User: How can a binder cover a helical surface where greasy side chains lie among charged and polar ones, without burying a polar group that has no partner? The target is the CRISPR type III-B protein Cmr5 from Pyramidobacter, and the binder is a 68-residue minibinder.

Target sequence: MLTNGQKMARAAFTAVKKVCAGGKYEDYKRFALSFPCLIHSCGLVQAATFADAKGQTKYLEGLQEVLQNVETGCSDDLVASAREADLKEYMRLSRRALEAAAWIKRCCESLDGAENGGPR

Starting binder: SEFKRELIEIAKQIKEKGPKNARSLIFDLTREFTKNSDSDFGDDDDFFSDETIPFLRLSRDILLEYLQ

Predicted structure:
């Protein structure tokens, strides 16, 4: 049985790989590297609203997919879920989202290491 | 800025009149601030202006106080 961290890591890797295959990875990576800090410093709903307002759709889709892998019945609309949650659910969702964002960041950092090593 | 003053006024309304609709007010103002922050992002290295983080943190603090 996979732990929640193992489920998140697998889902995060899948989400990052999709963006790599589709193009525009560098913009996604810059945002993904910053997003865990944004949640921690400014709060979940503020961070999610910021991502949505700045058009980071692929990032939000990936984050939502990671969350759905560890929480059965999790909404595919993180912004809406954060707006509607009571305090207990909001704090739980915030912790889970921060963990998921951290895994996405780690996956991006792992890909940077592989890319930096290649001569061309 | 005008957005910070509006956010503080919303916080007063929440304390005086109760929490109904407070989330929507905070969310709508946060979204409007973010959309009007046109100096923040492009292909450049900087995602955040000098005003962005302070505003978002104030919005967070007001929301958390309200949710309690």
């Amino acid at each position: 049985m996979l732990t929640n961290g193992q489920k998140m890591a697998r889902a995060a890797f899948t989400a990052v790989k999709k963006v790599c295959a589709g193009g525009k990875y560098e913009d996604y990576k810059r945002f993904a590297l910053s997003f865990p800090c944004l949640i921690h410093s400014c709060g979940l709903v503020q961070a999610a609203t910021f991502a949505d307002a700045k058009g980071q759709t692929k990032y939000l889709e990936g984050l939502q997919e990671v969350l759905q892998n560890v929480e059965t019945g999790c909404s595919d609309d993180l912004v809406a879920s954060a707006r509607e949650a009571d305090l207990k659910e909001y704090m739980r969702l915030s912790r889970r989202a921060l963990e998921a964002a951290a895994w996405i960041k780690r996956c991006c950092e792992s890909l940077d290491g592989a890319e930096n090593g290649g001569p061309r | 800025s005008e957005f910070k003053r509006e956010l503080i006024e919303i916080a007063k309304q929440i304390k005086e009149k109760g929490p109904k609709n407070a989330r929507s007010l905070i969310f709508d103002l946060t979204r409007e601030f973010t959309k009007n922050s046109d100096s923040d992002f492009g292909d450049d290295d900087d995602f955040f202006s000098d005003e962005t983080i302070p505003f978002l943190r104030l919005s967070r603090d007001i929301l958390l106080e309200y949710l309690q």

Expert: It has to match shape and chemistry together, shielding nonpolar patches while leaving polar groups paired or in water. All structures and binding effects discussed here are computed, not measured. Each mutant is compared with the parent, meaning the best design up to that point.

User: What does D28->G/F47->V/L56->Q do to the binder?

Expert: It is predicted to be very harmful. In the parent, D28 in helix 2 forms a salt bridge with target R83, loop residue F47 lies against target R30 and F31, and L56 in helix 3 covers target C42 and Q46. The mutant has no reliable bound structure, and lost charge pairing or lost nonpolar surface could each be responsible.

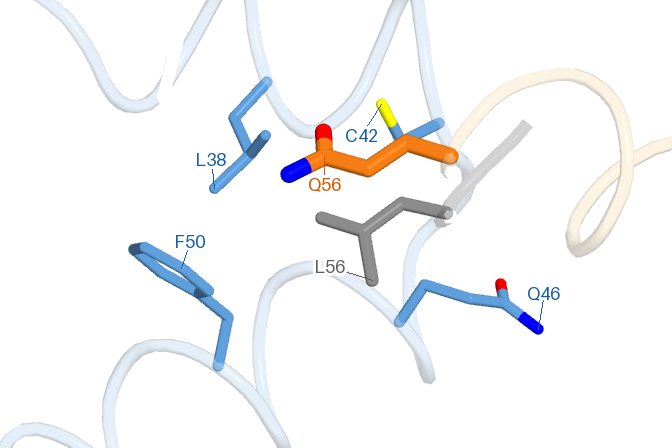
L56->Q is overlaid on the parent's pose near target L38, C42, Q46 and F50, with the old side chain gray, the new one orange and target residues blue. Only one of the repeated predictions is pictured each time, with dashes for its possible hydrogen bonds; some don't hold up in repeat predictions, and the text doesn't count them.

User: And F48->Y/L56->P/L67->F?

Expert: This combination is also predicted to be very harmful, with no dependable placement on the target. The parent's F48 rests on target S34, L38 and F50, and its L67 on target L87 and Y90. Proline may disrupt helix 3, though its effect is not isolated.

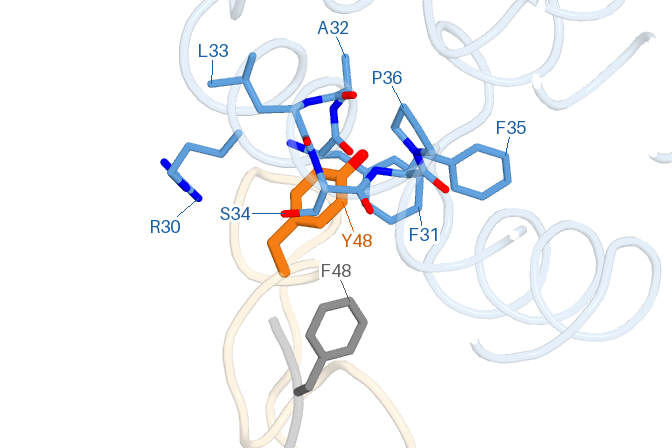
F48->Y is overlaid on the parent's pose beside target R30, F31, S34 and F35.

User: How does F47->T/L56->F/R57->A fare?

Expert: The prediction is strongly harmful. Binder L56 and R57 both originally touch target C42, so this reshapes that patch while removing an aromatic ring from the loop. The new contacts are too uncertain to interpret.

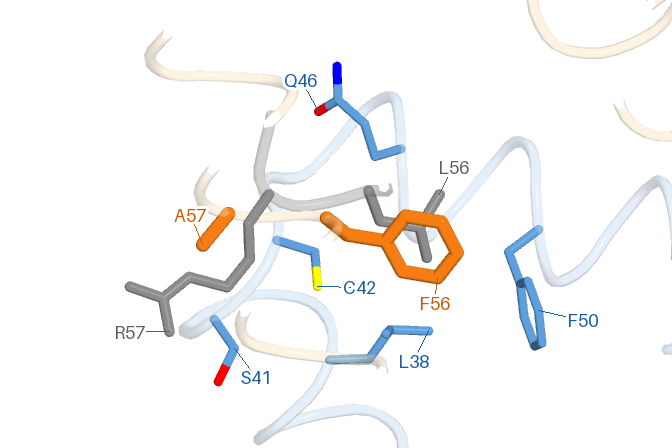
L56->F/R57->A is overlaid on the parent's pose near target S41, C42 and Q46.

User: What about T52->W alone?

Expert: That single mutation is predicted to be severely harmful. T52, in binder helix 3, sits against target F50, and with tryptophan no convincing complex emerges. The large indole ring probably lacks room there.

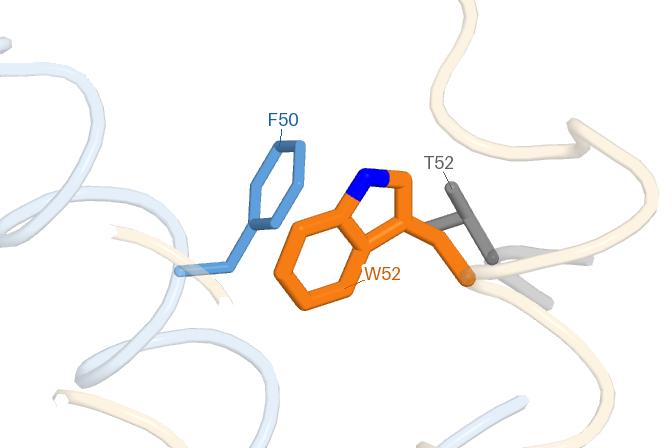
T52->W is shown with target F50.

User: What happens with F27->I/D43->Y/L56->Y?

Expert: It is predicted to be very harmful and leaves the binding geometry unresolved. The parent's F27, in helix 2, contacts target V45, A82 and R83, whereas its D43 only grazes target R30. Losing the ring at 27 or crowding position 56 could explain the result.

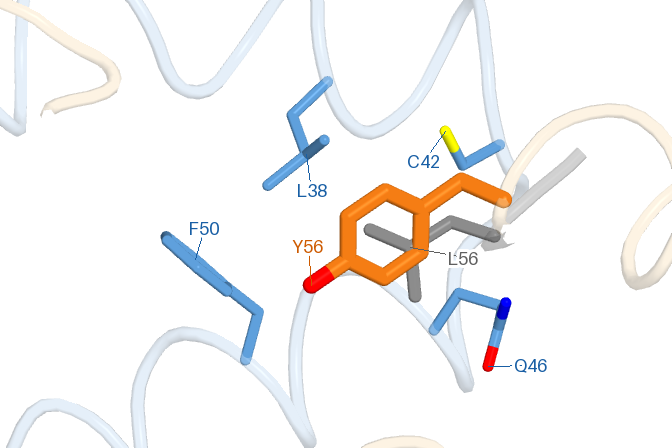
L56->Y appears among target L38, C42, Q46 and F50.

User: And R23->Y/I53->V/L67->M?

Expert: A strongly harmful effect is predicted, without a trustworthy pose. Binder R23 originally hydrogen-bonds to the backbone of target R83, E84 and A85, an arrangement tyrosine is unlikely to reproduce. The mutant also shortens I53, which meets target C42, and alters L67, so the cause stays open.

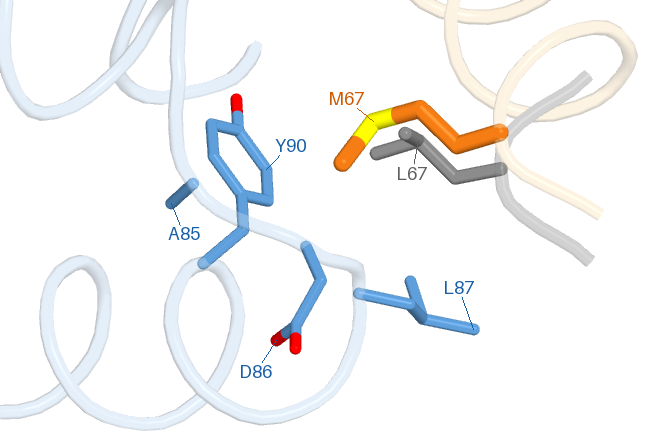
L67->M is shown near target A85, D86, L87 and Y90.

User: What is the effect of R23->G/S37->N/F47->W?

Expert: These are predicted to be very harmful together. Glycine removes the arginine's hydrogen bonds and may loosen helix 2. In the loop, S37 has a backbone hydrogen bond with target K54, and tryptophan adds bulk beside target R30 and F31. No reliable structure shows which matters most.

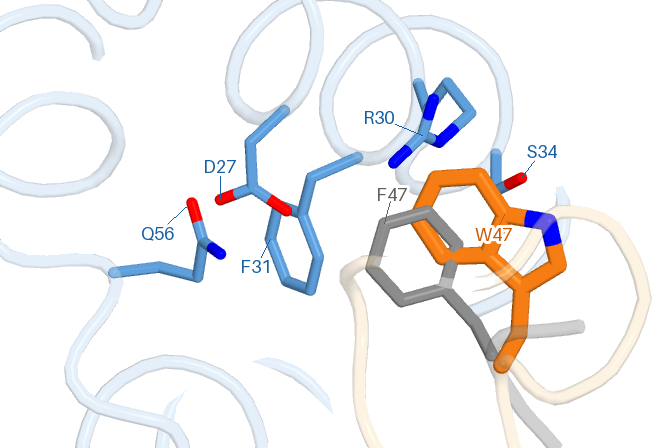
F47->W is drawn with target R30, F31 and S34.

User: How about S59->D?

Expert: By itself it is predicted to be highly harmful. S59 in binder helix 3 nestles against target Q46 and hydrogen-bonds to it. The mutant cannot be placed with confidence, plausibly because a carboxylate is costly to bury where a small neutral hydroxyl fits.

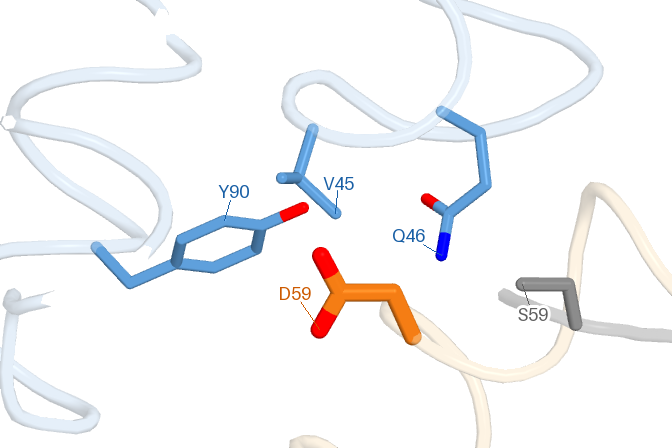
S59->D is overlaid on the parent's pose by target V45, Q46 and Y90.

User: And S37->K?

Expert: It is predicted to be harmful, though less so than the preceding mutants. The parent's loop makes its backbone hydrogen bond with target K54 here, and a second lysine might repel that residue. The mutant's pose is too uncertain to confirm this.

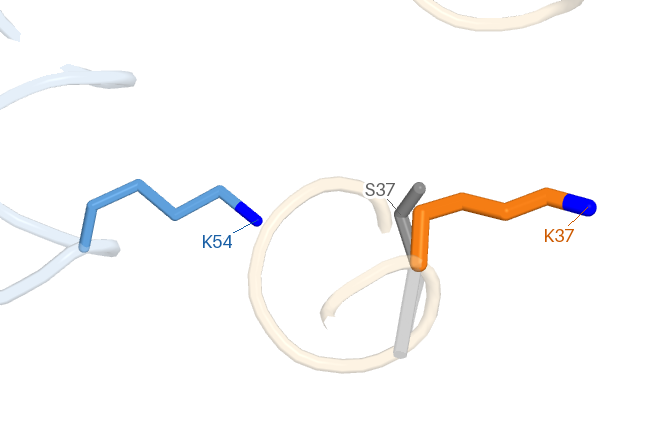
S37->K is shown beside target K54.

User: What does T34->I do?

Expert: This mutation is predicted to be helpful, and the mutant replaces the starting design as parent. Threonine in binder helix 2 touches target F50 and A53. Isoleucine keeps both, reaches target T49 and K54, and adds a backbone hydrogen bond with K54. A larger nonpolar side chain seems to suit the ring, methyl groups and lysine stem here.

Elsewhere, binder S39 gains contacts with target F50 and K54, while binder T52 eases away from target F50 and binder F47 from target R30.

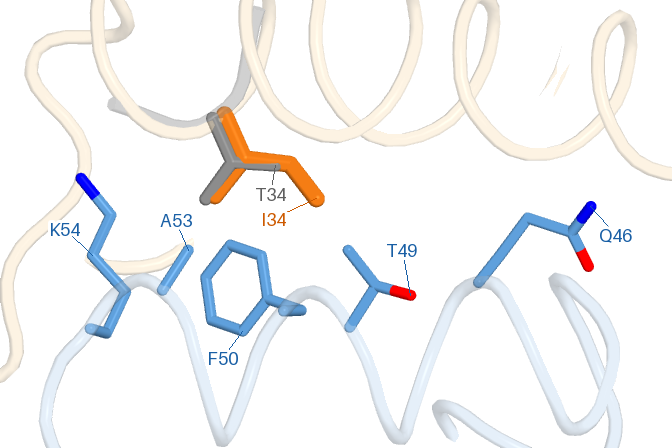
T34->I appears with target Q46, T49, F50, A53 and K54.

User: On that parent, what about F27->Y/D46->S/T52->E?

Expert: The set is predicted to be very harmful. Y27 keeps the phenylalanine's contacts with target T49, V79 and R83 but loses V45, and loop position 46 has no lasting contact either way. E52 lies on target F50 and forms a salt bridge with target K54, while hydrogen bonds from binder G42 to target R30 and binder R57 to target S41 disappear. The new ion pair may not repay the cost of putting a charge against an aromatic ring.

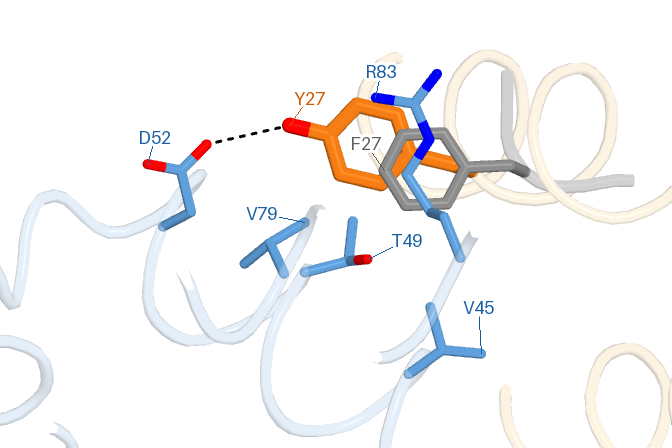
F27->Y is drawn with target V45, T49, D52, V79 and R83.

User: What does F27->Y do on its own?

Expert: It is predicted to be harmless, about level with the parent, which stays. Tyrosine keeps target V45 and R83 and hydrogen-bonds to the R83 backbone, but gives up packing against target T49 and V79. That looks like an even trade.

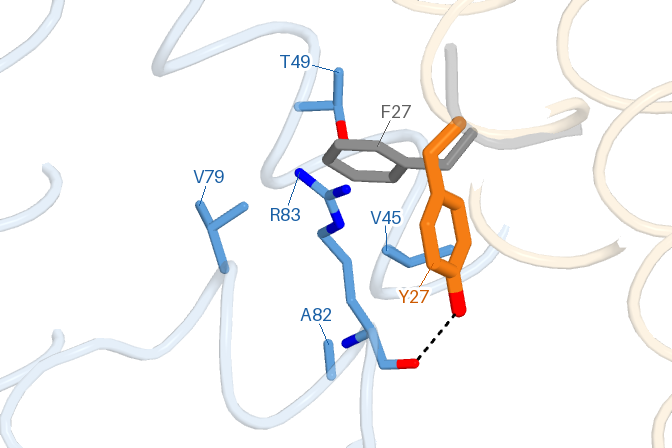
F27->Y is shown near target V45, T49, V79, A82 and R83.

User: And F27->Y/D46->S/L63->W?

Expert: Together they are predicted to be helpful, and all three carry forward. L63 in binder helix 3 only brushes target V45, Q46 and Y90, whereas tryptophan settles against V45, R83 and Y90. Y27 lies on target T49, V79 and R83, S46 makes no steady contact, and binder S59 gains a backbone hydrogen bond with target Q46.

The indole filling spare space is the likeliest explanation, although L63->W is not tested alone. Since the other two mutations are tolerated here, T52->E becomes the main suspect in the earlier triple.

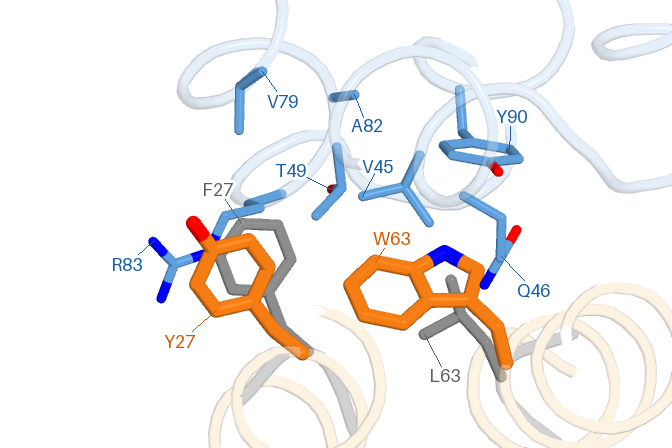
F27->Y/L63->W appears with target V45, T49, V79, R83 and Y90.

User: How does K17->L/F41->L/D43->N compare?

Expert: The predicted effect is neutral, so the parent is kept. Binder loop residue F41 touches target F31 and F50, and leucine extends this to S34, F35 and L38. However, binder F48 loses target F50, perhaps offsetting the gain. Position 17 in helix 1 stays off the interface, and position 43 still just skims target R30.

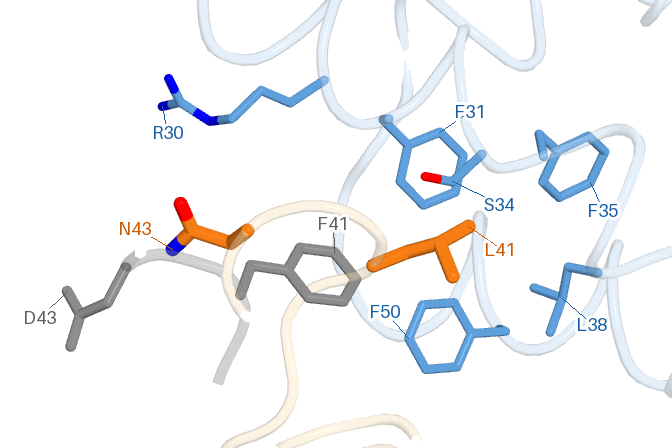
F41->L/D43->N is shown near target R30, F31, L38 and F50, with the parent overlaid on the mutant's pose.

User: What about I53->L?

Expert: It is predicted to be harmless but no improvement, and is not retained. Isoleucine in helix 3 rests on target C42, while leucine makes only glancing contact with target S41 and C42. The exact branching seems to matter little between these two.

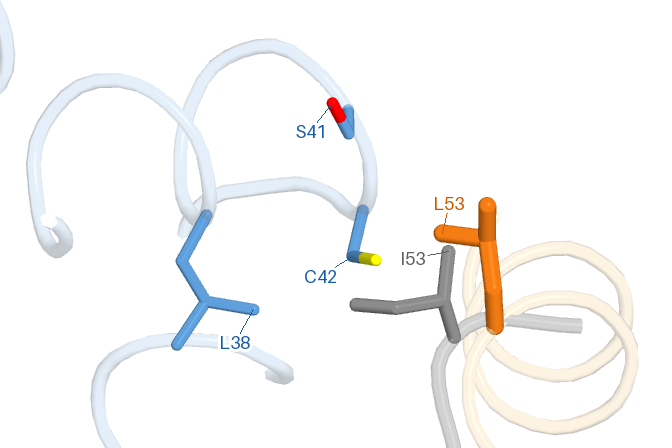
I53->L is drawn beside target L38, S41 and C42.

User: And Y27->K/D43->T/L56->E?

Expert: This mutant is predicted to be severely harmful, with no credible bound arrangement. It introduces charges where binder Y27 covers target T49, V79 and R83 and where binder L56 covers target C42. Lysine near arginine, or glutamate shielded from water, could each be costly.

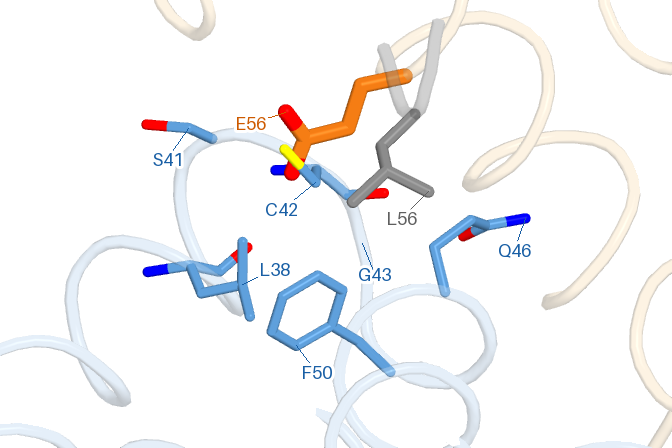
L56->E is overlaid on the parent's pose near target L38, C42, Q46 and F50.

User: What comes of Y27->L/F41->N/S59->N?

Expert: The mutations are predicted to be harmful. L27 touches target V45 and R83 but lacks the ring's contacts with T49 and V79. N41 lets go of target F31 and F50, and N59 still meets target Q46 but without serine's hydrogen bonds. Binder T30 gains a hydrogen bond to target Q46, and binder D38 a salt bridge with target K54, apparently too little to compensate.

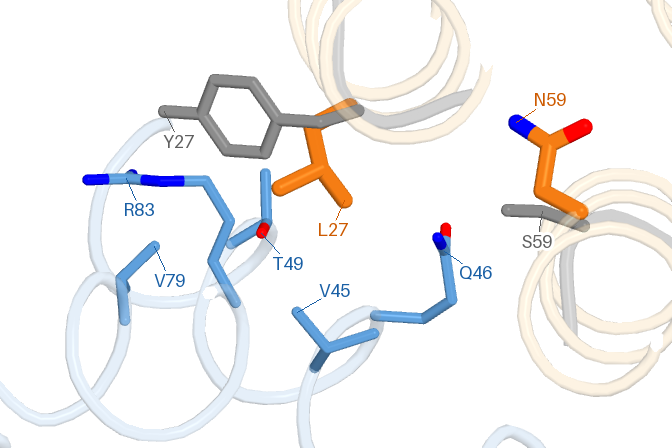
Y27->L/S59->N is shown with target V45, Q46, T49, V79 and R83.

User: What about K15->A/D45->G/R57->K?

Expert: This set is predicted to be helpful and gives the new parent. Position 15 in helix 1 stays clear of the target, G45 in the loop newly grazes target R30, and K57 skims target S41 and C42 just as arginine does. Binder F47 gains target L38 and binder L56 regains target Q46, while binder R23 loses its bond to target A85 and binder F48 its contact with target F50. Glycine may let the loop resettle, but the contacts do not clearly explain the gain.

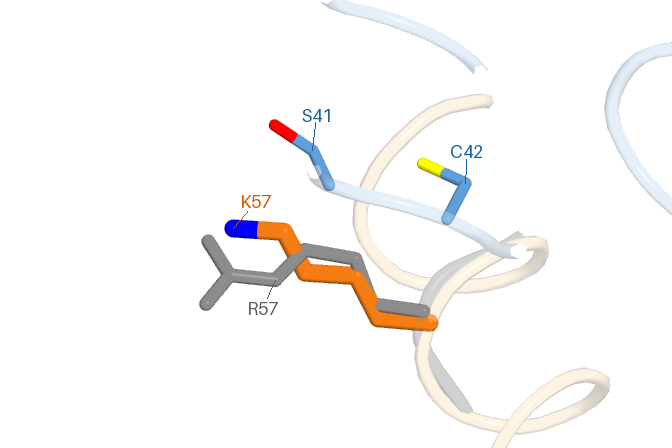
R57->K appears beside target S41 and C42.

User: Which design is best overall?

Expert: That latest parent, which is predicted to be far better than the start. It carries K15->A/F27->Y/T34->I/D45->G/D46->S/R57->K/L63->W.

Final binder: SEFKRELIEIAKQIAEKGPKNARSLIYDLTREFIKNSDSDFGDDGSFFSDETIPFLKLSRDIWLEYLQ

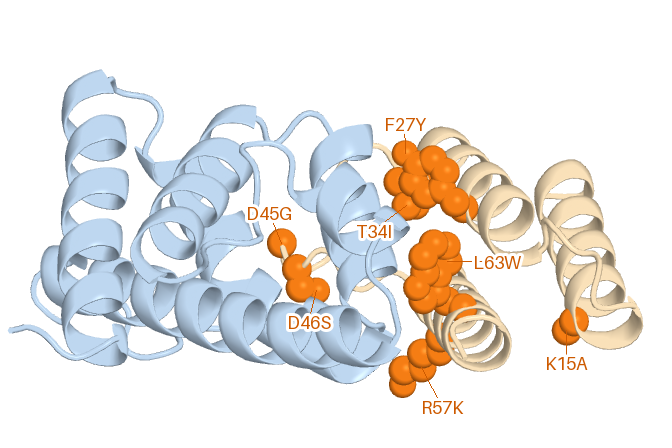
The whole final complex has the target in pale blue and the binder in pale orange, with side chains that differ from the start as orange spheres.

User: So what does this target want from a binder?

Expert: The predictions favor nonpolar coverage from two helices and the loop between them. On helix 2, they favor isoleucine at 34 against target T49, F50, A53 and K54, and an aromatic ring at 27 by target V79 and R83. Binder R31 adds a salt bridge with target D52. In the loop, phenylalanine or leucine at 41 covers target F31, and F47 covers target S34, L38 and F50.

On helix 3, the favored design puts tryptophan at 63 against target V45, R83 and Y90, with binder L64 and L67 also on Y90. Binder I53, L56 and R60 surround target C42, R60 hydrogen-bonds to the backbone of target S41, and small, neutral S59 pairs with target Q46.

The predictions argue against great bulk at binder position 52, and probably negative charge there, as well as aspartate at 59 and lysine at 37. Every mutant replacing L56 is predicted to be very harmful, though each carries other mutations, so keeping leucine is a precaution. Extra contacts or a new salt bridge do not ensure better predicted binding, especially when existing packing and hydrogen bonds are lost in exchange.